The starting design is a nanobody that sits with all three CDRs against loops and neighbouring strands of its target, a Rieske domain-containing protein from Pseudomonadota. All structures and outcomes here are computed rather than measured, and real binding may differ.

Target: MNTERLLCALDDLPDGGSRGMLREGLDDRLCVVRQGDDVFVWLNDCPHEHRPMEYRQDRFLSGDGRHIVCYAHSAHFDIRTGRCFAGPCIGQRLTKVPALVANGKVWIPVELPSIFD

Starting design: QLQLQESGPGLVKPSETLSLTCTVSGGSVTEEYVHWGWIRQPPGKGLEWIGHILYGVGAFYNPSLENRVTISVDTSKNQFSLKLSSVTAADTAVYYCARKEIYDIDSEHRGQGTLVTVSS

A model of the two together, with the target as the first chain:
Amino acid sequence: MNTERLLCALDDLPDGGSRGMLREGLDDRLCVVRQGDDVFVWLNDCPHEHRPMEYRQDRFLSGDGRHIVCYAHSAHFDIRTGRCFAGPCIGQRLTKVPALVANGKVWIPVELPSIFD
Amino acid sequence: QLQLQESGPGLVKPSETLSLTCTVSGGSVTEEYVHWGWIRQPPGKGLEWIGHILYGVGAFYNPSLENRVTISVDTSKNQFSLKLSSVTAADTAVYYCARKEIYDIDSEHRGQGTLVTVSS
């Protein structure tokens, strides 16, 4: 049994943009951000109130593309570290999903992290 | 030119409801992608976010204020309001209304603030 799964091709992600993935109902489980050949994957769960971060599908980034934003609290997170640096939850973090980018493909663990671990 | 003006009683008795209104001019409370919010600064302390409302979606509140806070919008008057129930002396603060664009970290526009004192 594989411990990793294919999430997507790198070219499925807008360079300098974001996308939701692993949809459950109306919300995606993952917030995926691409910067060139780097991909950062986070659980779509704002640590302040444990809610989805996007107001519109696939839109997770600030207007300048430099921060992850939770619309509910106007919280801003560092894309690389997941750390909140602005808004009502400064010091809290998004839950990281380890991702491997290889041969034009993005791989993640089959079993996703829990916000309770 | 956007302007936000807080109004309401400056003195509230303990256990009563603190009620403030923010009148918006030079903009609309129905503007998309904007939080209309309330923050406060108790004497000698830092700013505390109370909550905000996103028109057409609903309100979001500081968990430490639990079910004591209600923020609402009156589109006909271009106003939004704060009600904070069951106040104590700990609720004495300068209260500010504010506009912030959800996706622009540097977009906060704050009113002048109004002191509300809770005193028996």

Numbering is sequential along each chain, not by an antibody scheme. CDR1 meets target Y55, R56, Y71, H73 and S74, while CDR2 covers R51, Y55 and Y71 to H73. CDR3 reaches from the target's R59 loop to the strands carrying V69, H76 and F85.

Changing F to V at position 60, in CDR2, is predicted to be damaging. The phenylalanine lies against target R51, Y71 and A72, whereas the mutant has no reliable pose. Valine may be too short to fill this space, with no polar group to compensate.

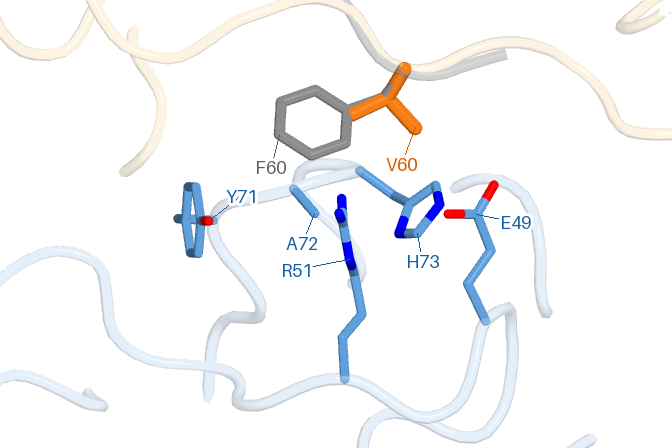
F to V at position 60 near target R51, Y71 and A72, with the old side chain gray, the new one orange and target residues blue. Dashes in these pictures mark polar contacts in a single prediction; the text follows the consensus of the predictions, so the two can differ.

A mutant combining H to M at position 52 with F to M at position 60 ranks lower than the baseline. Binder H52 hydrogen-bonds to the backbone of target A72 and touches H73. Methionine is unlikely to replace that bond, but the mutant's placement is uncertain and either change could be responsible.

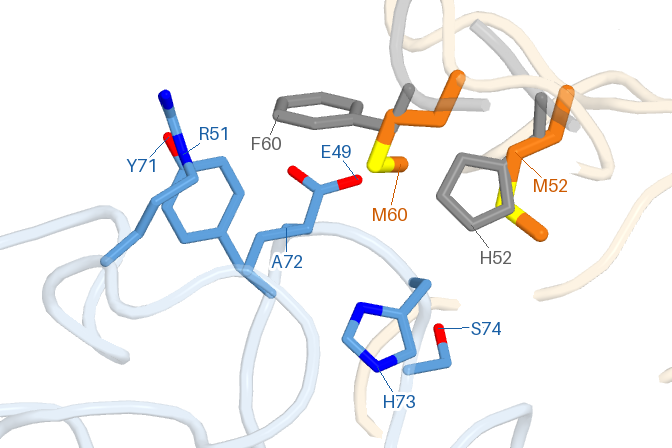
H to M at position 52 and F to M at position 60, near target R51, A72 and H73.

With L to Y at position 54, computed binding goes down. This CDR2 leucine nestles against target Y55 and Y71. No dependable pose emerges with tyrosine, whose larger ring may crowd them.

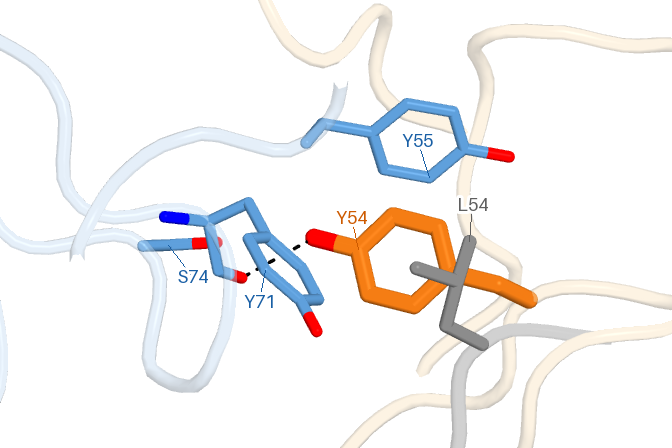
L to Y at position 54, beside target Y55 and Y71.

Together, Y to D at position 33 and Y to V at position 103 are predicted to be harmful. Binder Y33 in CDR1 rests on target Y55, and Y103 in CDR3 spans target R59, S62 and V69. The mutant cannot be placed reliably, plausibly because it gives up so much packing surface.

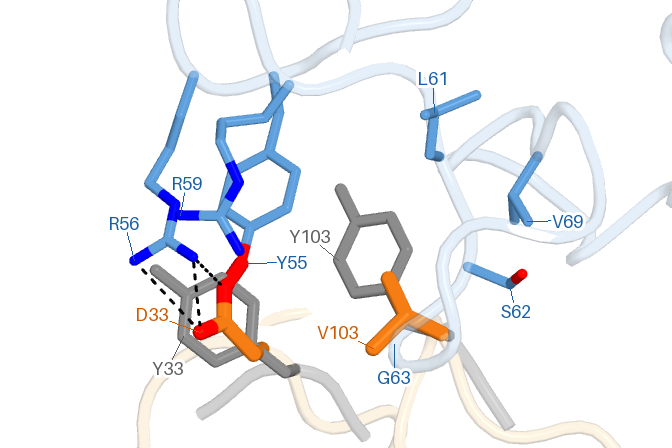
Y to D at position 33 and Y to V at position 103, near target Y55, R59 and V69.

Pairing H to K at position 35 with F to D at position 60 lowers the rank. Binder H35, in CDR1, hydrogen-bonds to target S74 and the Y71 backbone and leans on H73. Both changes put charges where burial may be costly, though the pose is too uncertain to confirm this.

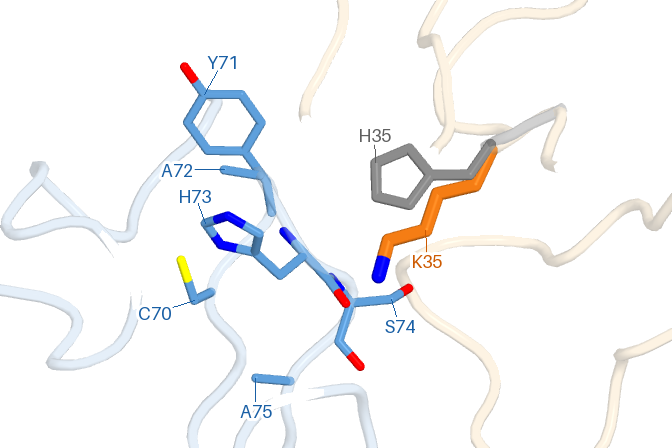
H to K at position 35, laid onto the baseline pose near target Y71, H73 and S74.

On its own, H to A at position 35 is predicted to be damaging. Alanine lacks the ring that bonds to target Y71 and S74, and no clear pose remains, suggesting that the histidine helps anchor the nanobody.

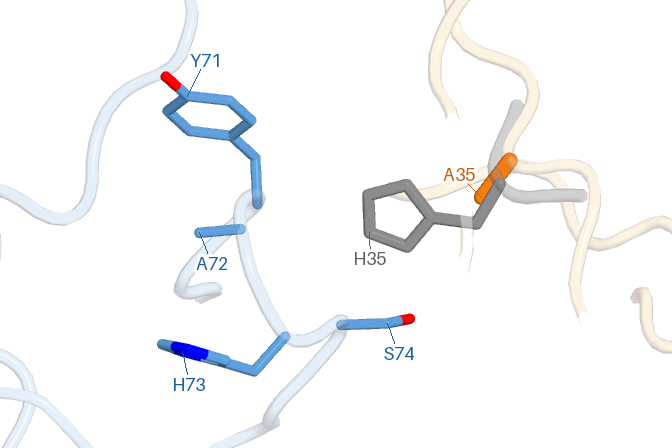
H to A at position 35, beside target Y71, H73 and S74.

When E to D at position 32 accompanies H to A at position 35, computed binding goes down. Binder E32 forms a salt bridge with target R56. Aspartate preserves the charge, but the histidine's bonding groups are again missing and the placement is again doubtful.

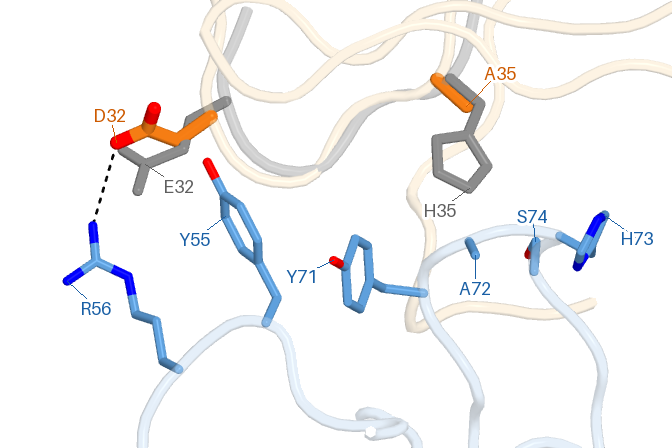
E to D at position 32 and H to A at position 35, near target R56, Y71 and S74.

The single change of E to D at position 32 ranks higher and becomes the baseline. Aspartate keeps the salt bridge to target R56 and adds a hydrogen bond and packing with Y55. The shorter chain seems to hold the carboxylate within reach of both, which points to alanine as the liability in the preceding mutant.

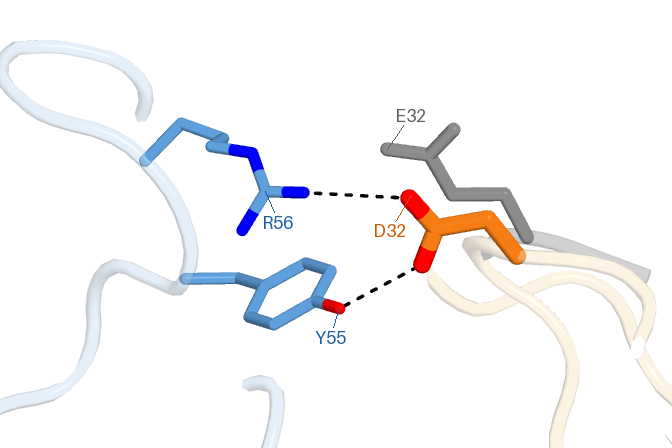
E to D at position 32, beside target Y55 and R56.

Changing D to A at position 32 is predicted to be severely harmful. A methyl group can supply neither the salt bridge to target R56 nor the hydrogen bond to Y55, which probably explains why no credible pose is found.

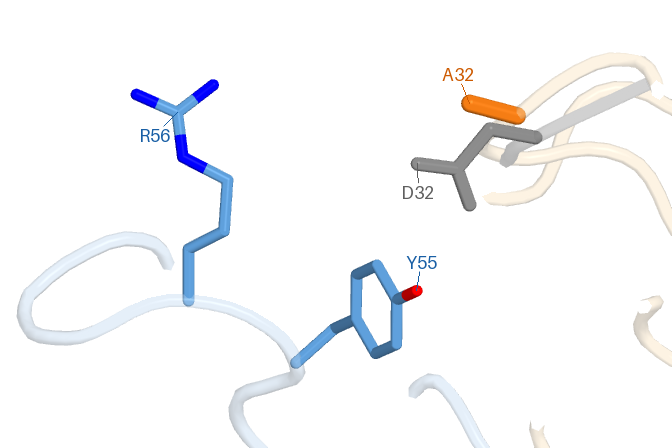
D to A at position 32, beside target Y55 and R56.

The combination of Y to G at position 33 and Y to W at position 103 is predicted to be tolerated, ranking about level, and the baseline stays. Glycine gives up the tyrosine's side-chain contacts with target Y55 and R56 but bonds to Y55 through its backbone. Tryptophan retains the CDR3 contacts of Y103, including a backbone bond to target G63, and also reaches Y55. Gains and losses may cancel.

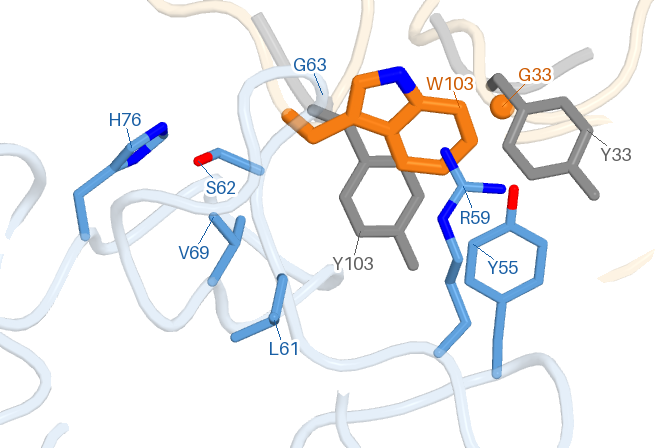
Y to G at position 33 and Y to W at position 103, near target Y55, R59 and G63.

With Y to E at position 33 and F to Y at position 60, computed binding goes up, and both changes enter the baseline. Binder E33 trades ring contacts with target Y55 and R56 for a salt bridge to R59 and a bond from its backbone to Y55. Where the baseline's F60 touches target A72 and H73, Y60 also meets R51 and Y71, hydrogen-bonding to the latter. Either gain could outweigh the loss of the bond from binder H35 to target S74.

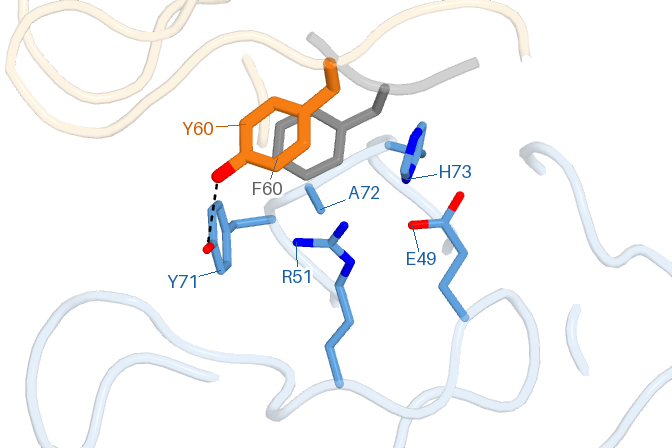
F to Y at position 60, among target R51, Y71, A72 and H73.

A mutant carrying L to F at position 54 and I to L at position 102 ranks lower. Both new side chains contact target Y55 and Y71, but position 102, in CDR3, loses its backbone bond to target S74, as does binder E33 to target Y55. The altered shapes may nudge the loops out of alignment.

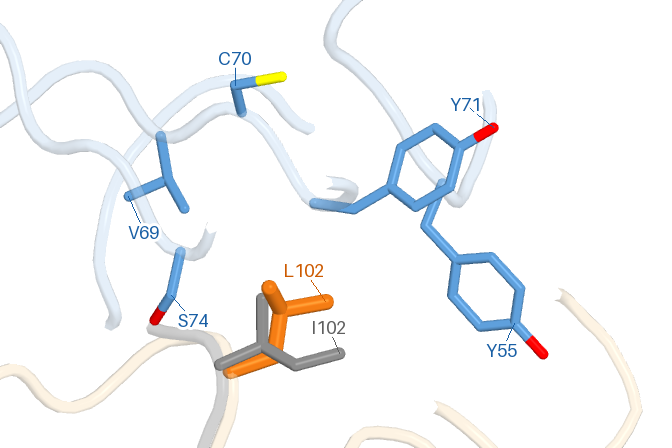
I to L at position 102, near target Y55, Y71 and S74.

Taken alone, Y to V at position 103 sends computed binding sharply down. In this baseline the tyrosine covers target Y55, R59, S62 and V69 while its backbone pairs with G63. Valine is presumably too small to span that surface, and the mutant has no well-defined pose.

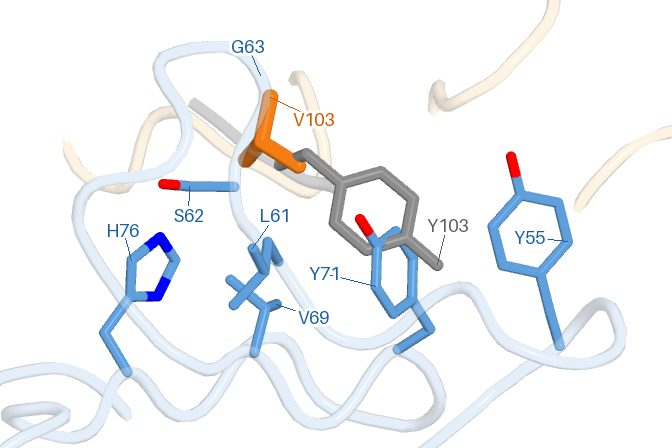
Y to V at position 103, near target Y55, S62, G63 and V69.

Introducing H to M at position 35 with Y to W at position 103 is predicted to be highly damaging. The nanobody's position becomes uncertain. Since tryptophan is tolerated in another pairing, suspicion falls on losing the histidine's bond to the target Y71 backbone, although the changes are not separated here.

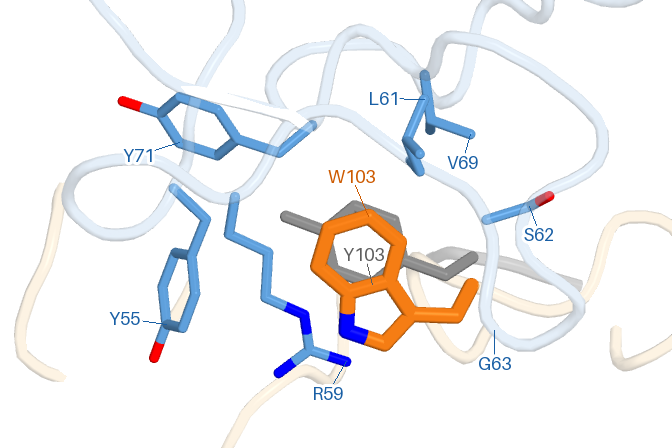
Y to W at position 103, near target Y55, R59, S62 and V69.

With L to V at position 54 and Y to F at position 103, the mutant ranks far lower. Valine loses the leucine's hold on target Y55 and Y71. Phenylalanine still meets target R59, S62 and V69, but without the Y55 contact or the backbone bond to G63. Loosening CDR2 and CDR3 together may account for the size of the drop.

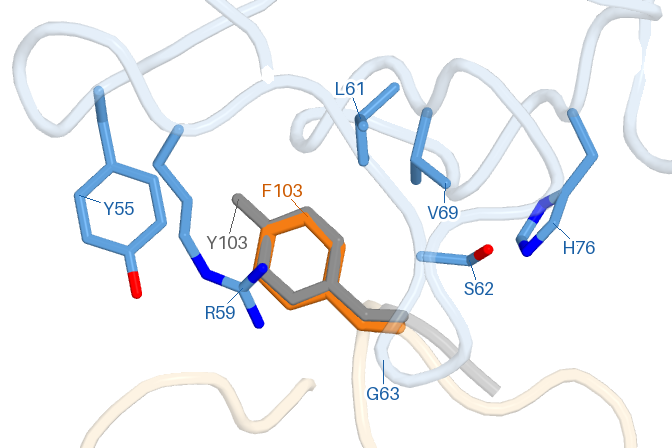
Y to F at position 103, near target R59, S62, G63 and V69.

Changing I to Y at position 102 and Y to W at position 103 is predicted to be harmful. Binder Y102 adds contacts with target Y55 and V69, but W103 leaves Y55 and R59, and its backbone bonds to target H76 instead of G63. Binder E33 also loses its bond to Y55. The adjacent large rings may compete for space.

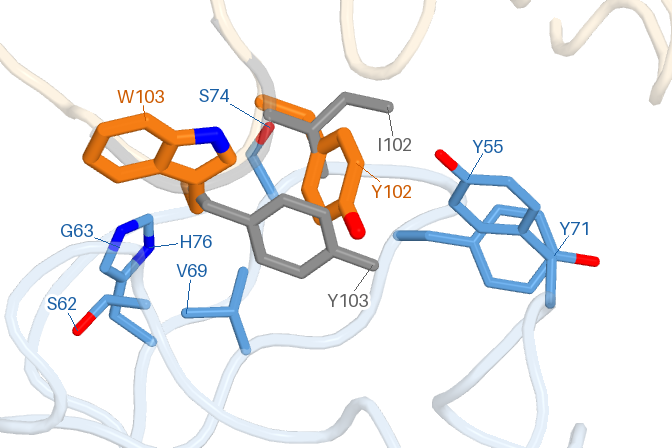
I to Y at position 102 and Y to W at position 103, near target Y55, V69 and H76.

Combining Y to N at position 60 with D to Y at position 104 is predicted to be advantageous, and both are carried forward. Asparagine exchanges much of the ring's packing for hydrogen bonds to target R51 and the A72 backbone, while staying against H73. In CDR3, D104 only grazes target H76, whereas Y104 settles on G63. Binder H52 also regains contact with target H73. Either change, or both, may supply the benefit.

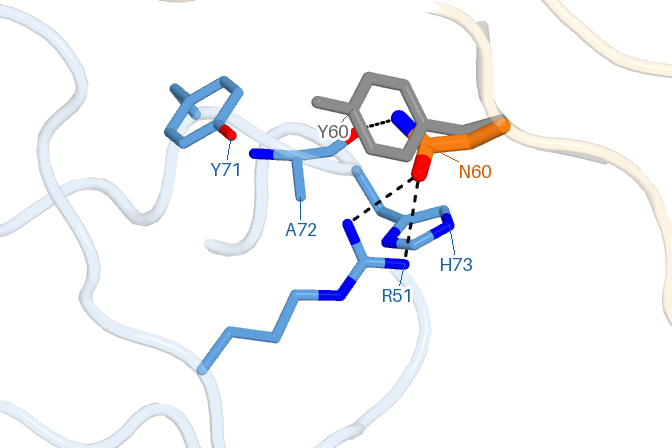
Y to N at position 60, beside target R51, A72 and H73.

Computed binding for D to Y at position 32 with L to M at position 54 goes down. Methionine keeps the leucine's contacts with target Y55 and Y71, but Y32 finds no lasting partner. Losing the aspartate's bonds to target Y55 and R56 is the likelier cause, in keeping with the alanine mutant there.

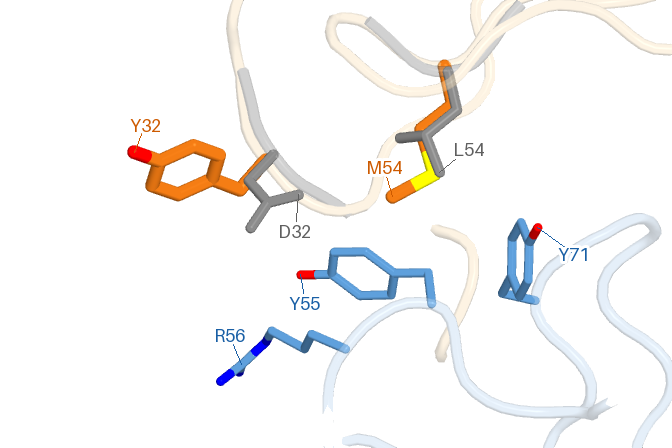
D to Y at position 32 and L to M at position 54, near target Y55, R56 and Y71.

The best design overall carries E to D at position 32, Y to E at position 33, F to N at position 60 and D to Y at position 104. It ranks far higher than the start, and its interface is predicted with confidence.

Final design: QLQLQESGPGLVKPSETLSLTCTVSGGSVTEDEVHWGWIRQPPGKGLEWIGHILYGVGANYNPSLENRVTISVDTSKNQFSLKLSSVTAADTAVYYCARKEIYYIDSEHRGQGTLVTVSS

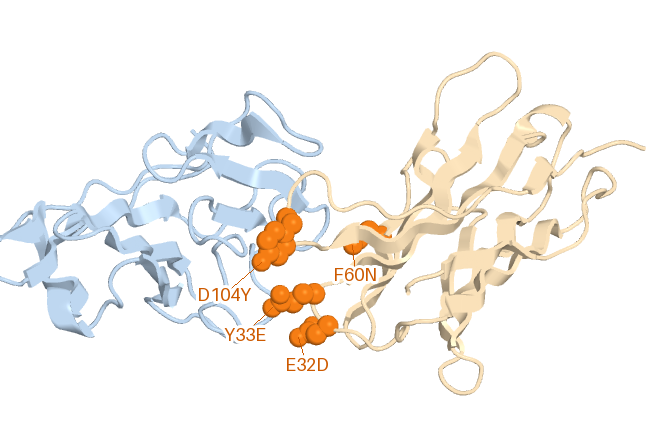
The final complex, with the target pale blue, the binder pale orange and side chains that differ from the start as orange spheres.

Against this target, the predictions favor acidic CDR1 residues facing target R56 and R59: a short aspartate at binder position 32 and, less certainly, glutamate at 33. They favor polar groups that bond to the target backbone at Y71 and A72, supplied by binder H35, H52 and N60, although only H35 is tested alone. Around target Y55 and Y71, they favor medium-sized aliphatic side chains, as in binder L54 and I102. Position 103 appears to need a large aromatic residue, with its backbone paired to target G63. Tyrosine at 104 may extend that patch, while binder I105, never varied, covers target H76, F85 and A86. The predictions argue against removing the acid at 32 or the histidine at 35, placing valine at 60 or 103, putting a ring at 54, or enlarging 102 and 103 together.